Biochemist: A methionine on a helix of the target, Dopa 4,5-dioxygenase from Penicillium oxalicum, sits where two helices of a 72-residue minibinder meet its surface.

The target sequence is MTDQFAYSYPSPLEGFENLEPLSEERNEDGKSLVNPQHGRLSKAYEEFPDPLCTGRRGGFDIHIYHYQTNPDQAKFARELWERIRREFPELRIYSFFDRPVGPHPVAMFEVNVFTPAQFGAFVPWLVINRGPLSALIHPNTVDEEEERNHTQRATWLGERIPLDLRVFKLMRERQKKTAETAA

The starting binder is DEDLELLYEYLEYRADKLMDEAEEYAKETGKSDDELEEFKKMMKKFKKNGGSNPEDVDKLFDIVNRIKEFLS

The two are predicted to dock like this:
């Protein structure tokens, strides 16, 4: 169960009201549609859109999992980890956790991406090179919706591994307690 | 208790990660090393003496939040 809390979802067209109807015209392939010709690229090419964090906090964390009791997976994961460090030395990467920690129920290592260009290069590379290992891609956001970021806003490469969401509930409860005591 | 241990380990993981980020950030921006030395001292004492009890969990939570403010 990915999403335990109902979220409110505004219309994807919020802020895009009162525009001219889109063309029904097809491109030369006879299938794809002609899009508006306003001559500019989305700002999302240049920087992560709100509410994604920017700068050194990074827009996305990528966790690459393996089953620590499976020696073939552990070997592949270590080789993949080394390869990522050689291919993408500009990305922040951490040492392995060879056991569960927080919401992560099996061994993993973490890579951070900070820009759309890094995301656009690393993720397709990982799609091809991850072998049998699953990966979680989750955002970091200024609204600090950590559980939502790991669930409703997450993307999985390969098989989804159920996260241990209890830690997020505990964090929220502890944070509420601390705030009430300080008041 | 198992809940406090889960939270303690995750917060410790978060704090270690944020310390590495803070060191990179300070080098890139020239921000004061005094705050970094304070965080390092707090983490070193904590790893030596801390455990999965309510008081230590709250201290880790505070450390994580303070480092996040340093990075913002």
């Amino acid at each position: 169960m990915t999403d335990q809390f109902a979220y409110s979802y505004p219309s994807p067209l919020e802020g895009f009201e009162n525009l001219e109807p889109l063309s029904e015209e097809r491109n030369e392939d006879g299938k794809s549609l002609v899009n508006p010709q306003h001559g500019r690229l989305s700002k999302a090419y240049e920087e992560f859109p709100d509410p994604l964090c920017t700068g050194r906090r990074g827009g996305f964390d990528i966790h690459i999992y393996h089953y620590q009791t499976n020696p073939d997976q552990a070997k592949f994961a270590r080789e993949l980890w080394e390869r990522i460090r050689r291919e993408f030395p500009e990305l922040r990467i951490y040492s392995f956790f060879d056991r569960p920690v927080g919401p992560h129920p099996v061994a993993m290592f973490e890579v951070n991406v900070f820009t759309p260009a890094q995301f656009g290069a690393f993720v397709p590379w990982l799609v091809i090179n991850r072998g049998p290992l699953s990966a979680l891609i989750h955002p970091n956001t200024v609204d600090e919706e950590e559980e939502r970021n790991h669930t409703q806003r997450a993307t999985w490469l390969g098989e989804r591994i159920p996260l241990d969401l209890r830690v997020f509930k505990l964090m929220r409860e502890r944070q509420k307690k601390t705030a009430e005591t300080a008041a | 208790d198992e809940d406090l241990e889960l939270l303690y380990e995750y917060l410790e993981y978060r704090a270690d990660k944020l310390m590495d980020e803070a060191e990179e950030y300070a080098k890139e921006t020239g921000k004061s090393d005094d705050e970094l030395e304070e965080f390092k001292k707090m983490m070193k004492k904590f790893k030596k003496n801390g455990g999965s009890n309510p008081e230590d969990v709250d201290k880790l939570f505070d450390i994580v939040n303070r480092i996040k403010e340093f990075l913002s």

Structural biologist: That is the target's Met171, flanked by Leu7 and Tyr10 from the binder's first helix and Phe61 from its third. All structures here are computed, so every effect on binding is a prediction rather than a measurement.

Biochemist: Each trial makes replacements in the best binder so far, the parent sequence. Will the target be bound less tightly after Glu28Val?

Structural biologist: No, about equally tightly, by prediction. Glu28, on the binder's first helix, forms a salt bridge with the target's Arg56, while the uncharged valine finds no lasting partner. That bridge appears dispensable, and the parent sequence stays.

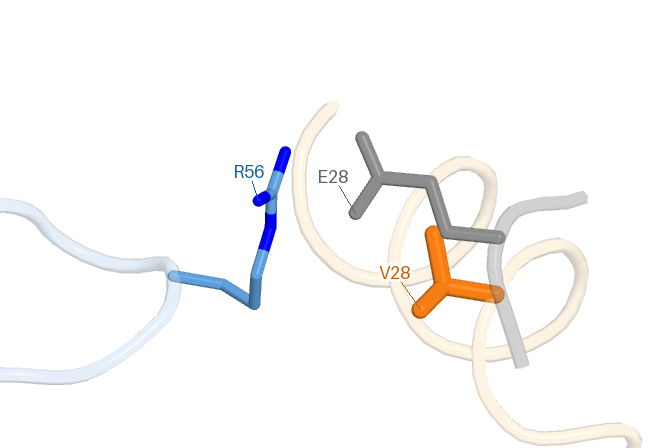
Glu28Val beside the target's Arg56, with the old side chain gray, the new one orange and target residues blue. The close-ups each come from a single predicted structure, whose polar contacts are dashed; the text counts only contacts that most of the models share.

Biochemist: What would you anticipate for binding from Glu28Ala/Phe61Tyr/Leu71Met?

Structural biologist: Essentially no predicted change, so none is kept. The binder's Tyr61 adds hydrogen bonds to the target's Gln175 and Met171 backbone. However, Ala28 gives up the bridge to target Arg56, and Met71, on the third helix, loses leucine's faint contact with target Arg57. These effects may cancel, or each may be small.

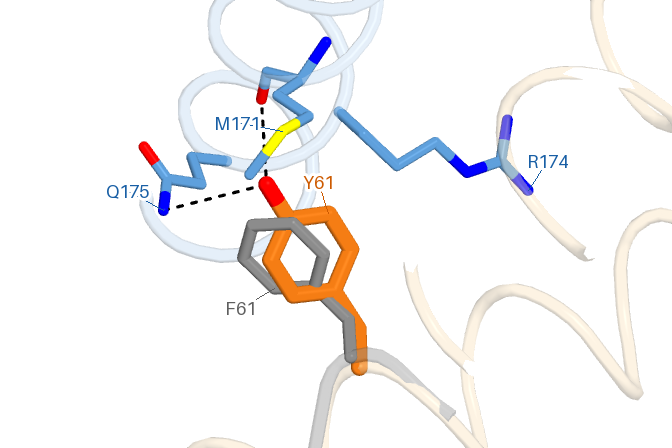
Phe61Tyr with the target's Met171, Arg174 and Gln175.

Biochemist: Does Leu7Gly/Tyr13Arg/Glu24Asn push affinity up or down, in your opinion?

Structural biologist: Far down, in the prediction. In the parent sequence, Leu7 lies against the target's Leu170, Met171 and Arg174. Tyr13 rests on target Phe97, Val101 and Met108 and hydrogen-bonds to Glu110, while Glu24 pairs with target Arg56. The variant cannot be placed reliably, so its contacts are unknown. Stripping nonpolar surface and putting flexible glycine in a helix are plausible causes.

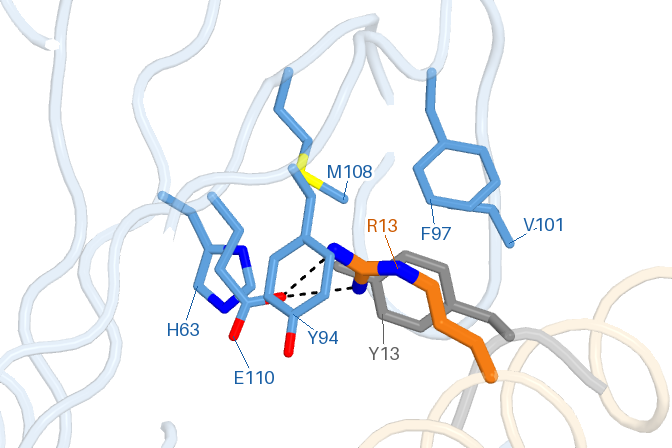
Tyr13Arg amid the target's Phe97, Val101, Met108 and Glu110.

Biochemist: After Asp20Ala, does the binder hold the target more or less avidly?

Structural biologist: More avidly, the prediction suggests, and Ala20 enters the parent sequence. The aspartate, on the first helix, only grazes the target's Tyr94, and alanine makes no consistent contact, so contacts don't explain the gain. Alanine's preference for helices might contribute.

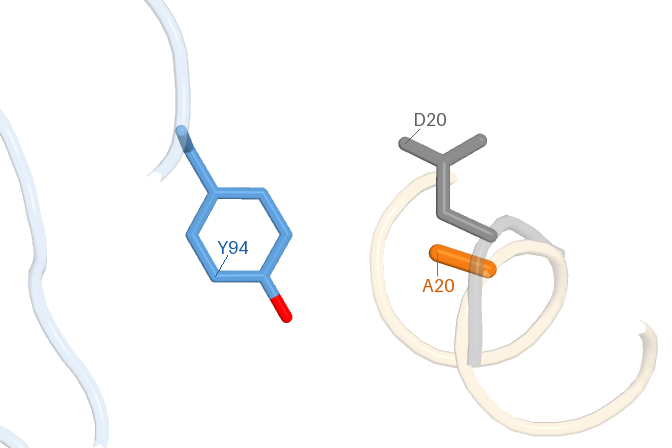
Asp20Ala near the target's Tyr94.

Biochemist: True or false: compared with the parent sequence, Tyr25Phe changes binding very little.

Structural biologist: False; predicted binding deteriorates, so tyrosine stays. This first-helix residue leans on the target's Arg56 in the starting design, but in the present comparison neither ring keeps a contact. The interface doesn't reveal why losing the hydroxyl matters.

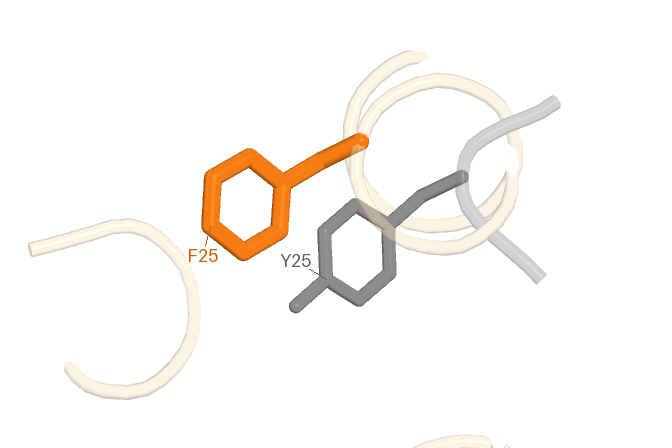
Tyr25Phe, with no target residue close enough to be drawn.

Biochemist: Classify Phe61Tyr alone as affinity-enhancing, affinity-reducing or neutral.

Structural biologist: Neutral, as modelled. Either ring lies against the target's Arg174 and Gln175, though tyrosine here loses the contact with Met171. The site seems to accommodate a hydroxyl without rewarding it, and the binder retains Phe61.

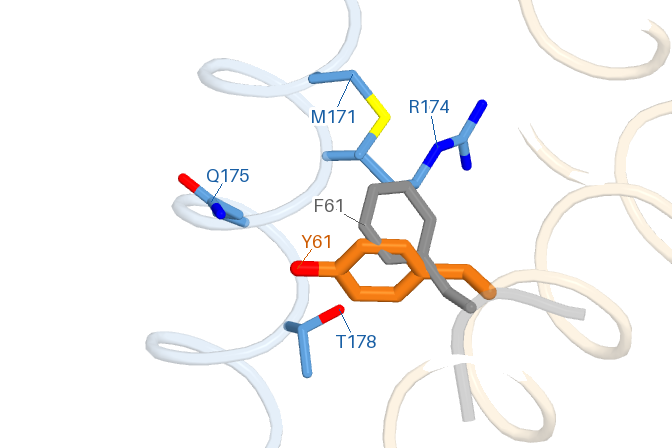
Phe61Tyr alongside the target's Met171, Arg174, Gln175 and Thr178.

Biochemist: Will the target be bound less tightly after Tyr10Phe/Arg14Phe/Lys17Arg?

Structural biologist: Yes, far less tightly, by prediction. Along the first helix, Phe10 keeps tyrosine's contacts with the target's Gly102, Pro103, Val167 and Met171, and Arg17 preserves lysine's bridges to target Asp61 and Glu110. But the target's Glu146 loses both the hydrogen bond from Tyr10 and the salt bridge from Arg14. Leaving that carboxylate unpartnered beside nonpolar rings may be costly, though no replacement can be blamed individually.

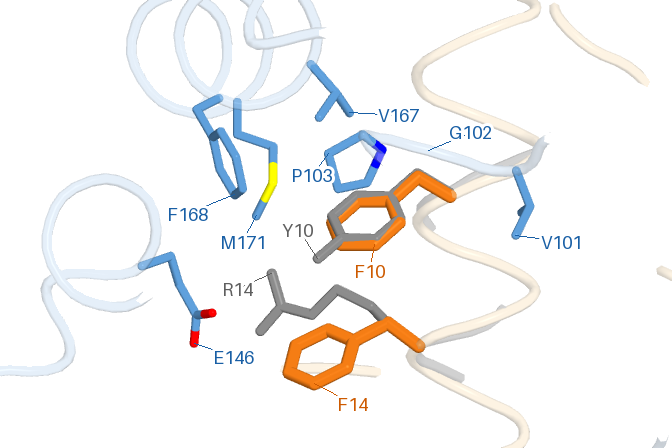
Tyr10Phe/Arg14Phe with the target's Pro103, Glu146, Val167 and Met171.

Biochemist: If you tried Leu6Phe/Pro54Asp/Asp58Gln, what outcome would you anticipate?

Structural biologist: An improvement in computed binding, and all three join the parent sequence. On the first helix, Phe6 keeps leucine's contacts with the target's Gly102, Arg166 and Val167, and its larger ring also reaches Asp164 and Leu170. On the third, Asp54 trades proline's backbone hydrogen bond to target Arg174 for salt bridges with Arg174 and Lys177. Gln58 swaps a bridge to that same arginine for hydrogen bonds to it and to target Thr178.

Elsewhere, the binder's Asp3 gains a bridge to target Arg166, while its Tyr10 loses the hydrogen bond to target Glu146. Fuller packing and better charge pairing could both help, but the credit belongs to the set.

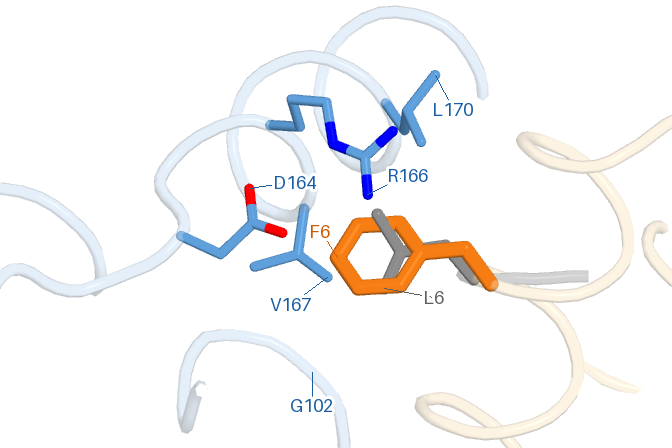
Leu6Phe among the target's Gly102, Asp164, Arg166, Val167 and Leu170.

Biochemist: In your view, does Tyr25Phe/Phe61Tyr/Lys68Arg move affinity up or down?

Structural biologist: Neither direction, the prediction suggests, so the parent sequence stands. Binder position 25 remains without a stable contact, Tyr61 keeps phenylalanine's neighbours, and Arg68 preserves the third helix's bridge to target Glu144. The earlier penalty for Tyr25Phe isn't evident in this combination.

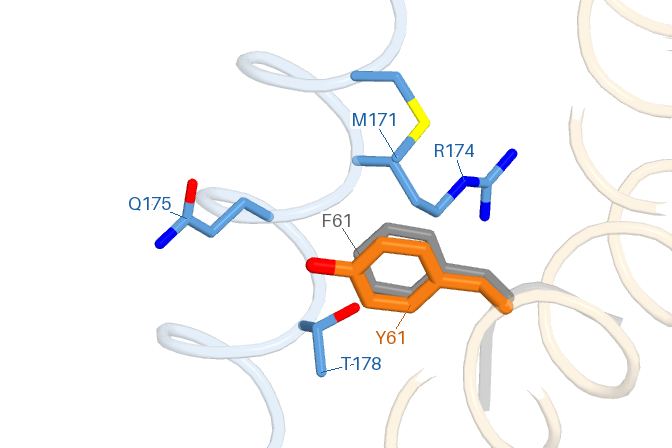
Phe61Tyr facing the target's Met171, Arg174, Gln175 and Thr178.

Biochemist: After Leu4Phe/Glu9Arg/Leu71Gly, is the target bound more or less avidly?

Structural biologist: Apparently neither; modelled binding looks unchanged, and nothing carries forward. Binder positions 4 and 9 only skim the target before and after, while Gly71 gives up leucine's contact with target Arg57. Salt bridges from the binder's Arg14 and Glu24 to target Glu146 and Arg56 also lapse, so not every modelled bridge seems essential.

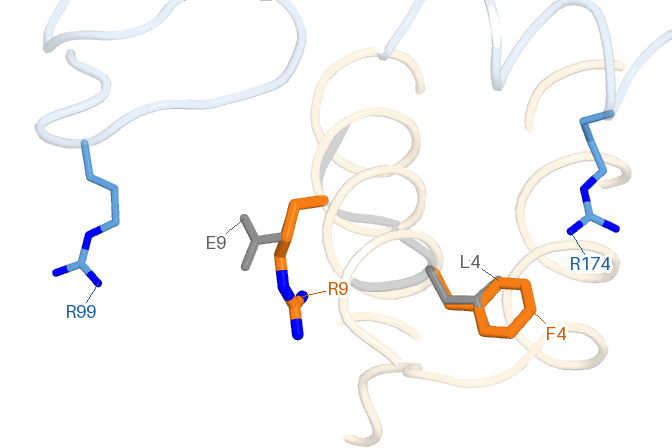
Leu4Phe/Glu9Arg with the target's Arg99 and Arg174.

Biochemist: True or false: Arg14Lys makes very little difference to binding.

Structural biologist: True, by prediction, so arginine stays. Lysine maintains the bridge to the target's Glu146 and touches its Met171, which the binder's Phe61 ceases to contact. Either positive side chain appears adequate.

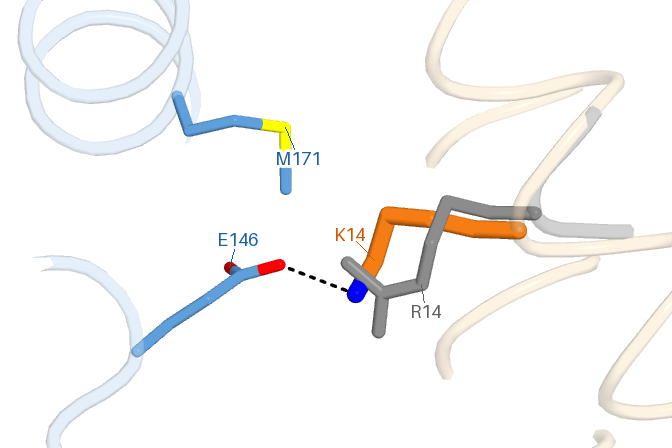
Arg14Lys beside the target's Glu146 and Met171.

Biochemist: Would you class Asp62Leu as affinity-enhancing, affinity-reducing or neutral?

Structural biologist: Affinity-reducing, as computed. On the third helix, both side chains merely brush the target's Thr178, so the local contacts offer no explanation. Farther away, contacts shift both ways: the binder's Glu24 loses its bridge to target Arg56, for example, while Tyr10 regains its hydrogen bond to target Glu146.

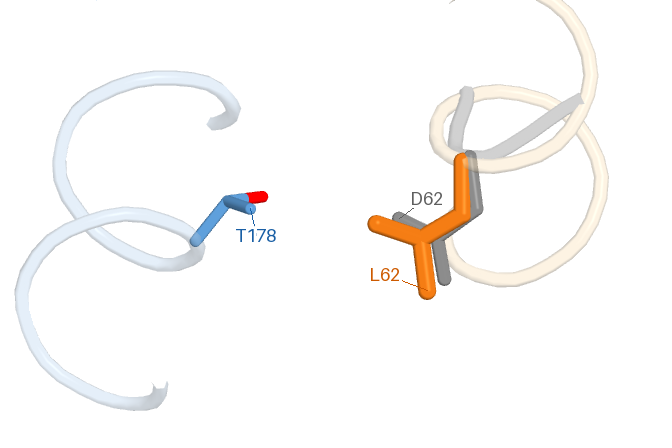
Asp62Leu near the target's Thr178.

Biochemist: Will the target be held less tightly after Glu24Ala/Gln58Asp/Phe61Tyr?

Structural biologist: Yes, much less tightly, in the prediction. Ala24 forfeits salt bridges to the target's Arg56 and Arg92. Asp58 recovers its bridge to target Arg174 but loses the hydrogen bond to Thr178, while Tyr61 gains one to target Gln175. The binder's Glu21 and Asp54 also lose their respective bridges to target Arg92 and Lys177. Since Phe61Tyr alone is neutral in an earlier parent sequence, suspicion falls on the other two replacements, without separating them.

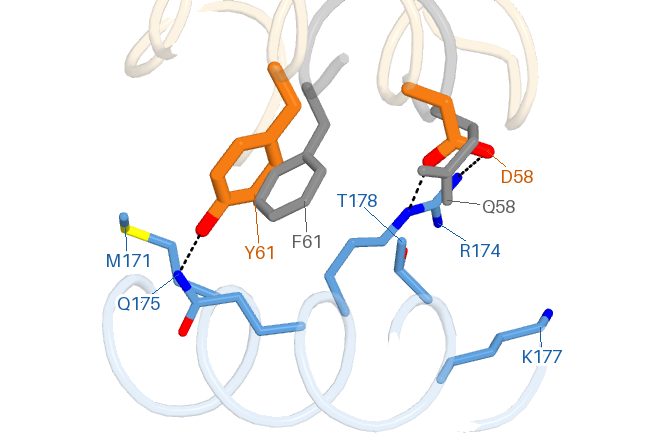
Gln58Asp/Phe61Tyr with the target's Met171, Arg174, Gln175, Lys177 and Thr178.

Biochemist: What would you expect for binding with Asp3Pro/Tyr13Trp/Val57Ala?

Structural biologist: A predicted decline. Pro3 loses the bridge to the target's Arg166, and the shorter Ala57, on the third helix, scarcely reaches target Arg174. Trp13 still covers the target's Phe97, Val101 and Met108 and adds His104, but lacks tyrosine's hydrogen bond to Glu110. Any of these losses might outweigh the added contact.

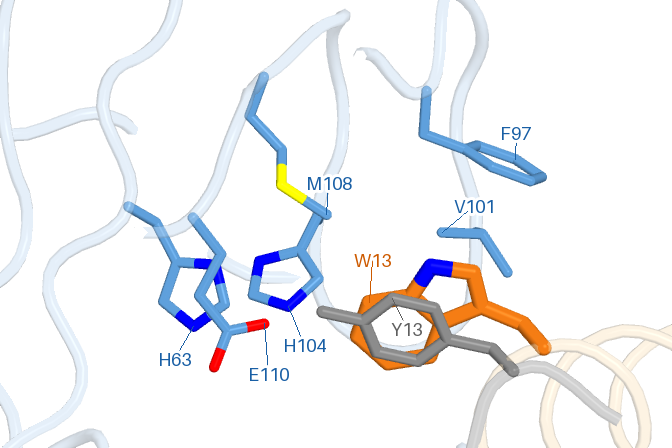
Tyr13Trp amid the target's Phe97, Val101, His104, Met108 and Glu110.

Biochemist: What is your opinion of Phe61Tyr alone in the current parent sequence: affinity up or down?

Structural biologist: Neither, it seems from the prediction. Both rings rest against the target's Met171, Arg174, Gln175 and Thr178, which suggests that the shared aromatic surface does the work. Phenylalanine stays.

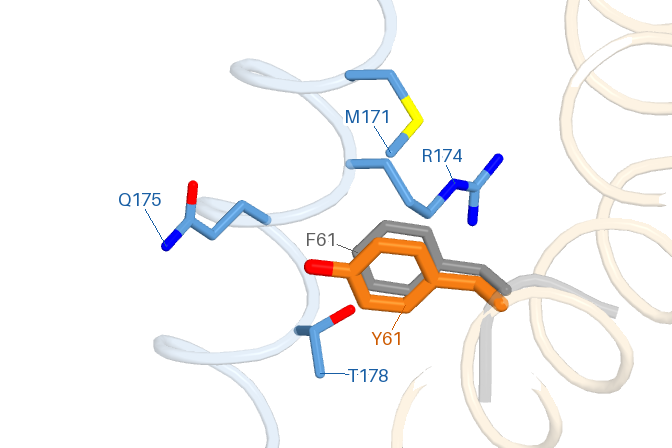
Phe61Tyr against the target's Met171, Arg174, Gln175 and Thr178.

Biochemist: Does Asp16Met make the binder more or less avid for the target?

Structural biologist: Apparently neither; computed binding holds level, and aspartate remains. Methionine reaches from the first helix to the target's Tyr94, whereas aspartate has no regular partner. An extra contact need not bring extra predicted affinity.

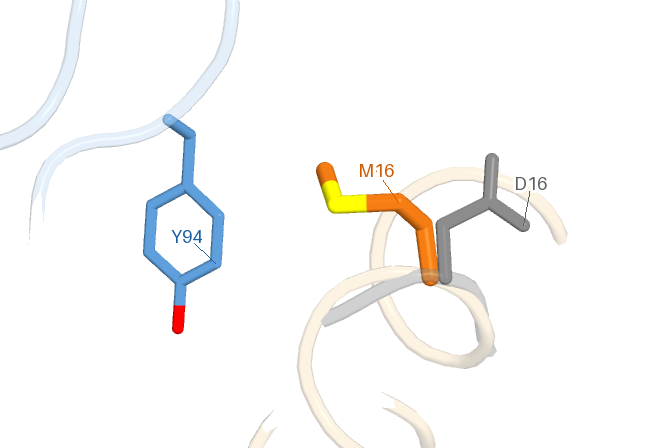
Asp16Met beside the target's Tyr94.

Biochemist: True or false: against the parent sequence, Asp62Ala changes binding very little.

Structural biologist: False; predicted binding deteriorates sharply. Losing a glancing contact with the target's Thr178 hardly accounts for that. Elsewhere, the binder's Leu11, Glu21 and Gln58 lose interactions with target Met171, Arg92 and Arg174, respectively. Because leucine and alanine both fare worse here, the aspartate may support the binder's own structure or charge balance, though that is an inference.

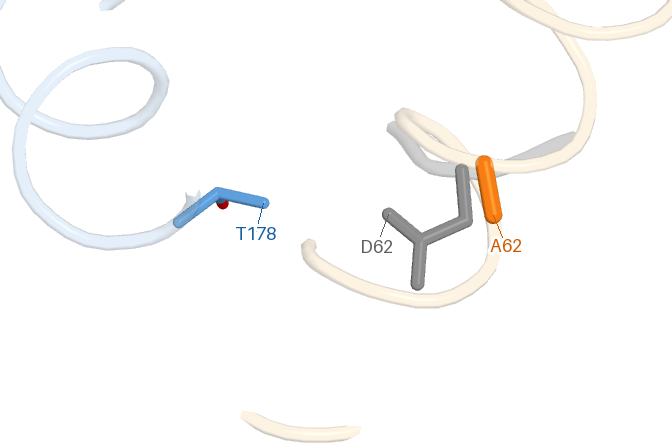
Asp62Ala near the target's Thr178.

Biochemist: Which design is best overall?

Structural biologist: The one carrying Leu6Phe/Asp20Ala/Pro54Asp/Asp58Gln. It is predicted to bind far better than the start, and its interface is modelled with confidence.

Its sequence is DEDLEFLYEYLEYRADKLMAEAEEYAKETGKSDDELEEFKKMMKKFKKNGGSNDEDVQKLFDIVNRIKEFLS

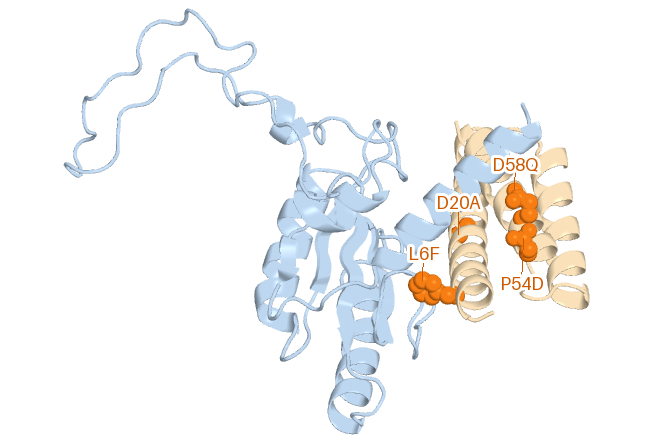
The whole final complex, with the target pale blue, the binder pale orange and side chains that differ from the start as orange spheres.

Biochemist: So what does this target want from a binder?

Structural biologist: The predictions favor a nonpolar core bordered by matched charges. The binder's Phe6, Leu7, Tyr10, Leu11 and either phenylalanine or tyrosine at 61 cover the region around the target's Val167, Leu170 and Met171. Tyr13 offers a ring to target Phe97, Val101 and Met108, and a hydroxyl to Glu110.

Positive side chains suit binder position 14, facing target Glu146; 17, facing Asp61 and Glu110; and 68, facing Glu144. Acidic ones at 3, 21, 24 and 54 meet the target's arginines and Lys177, with glutamine at 58 supplying hydrogen bonds. Although they make little contact, alanine at 20 and aspartate at 62 are favored, as is tyrosine at 25, less consistently.

The predictions argue against nonpolar replacements for the binder's Asp62. On the evidence of combined replacements, they also disfavor removing the nonpolar side chains at 7 and 13, giving up Glu24 together with Gln58, and leaving the target's Glu146 beside nonpolar rings without a partner.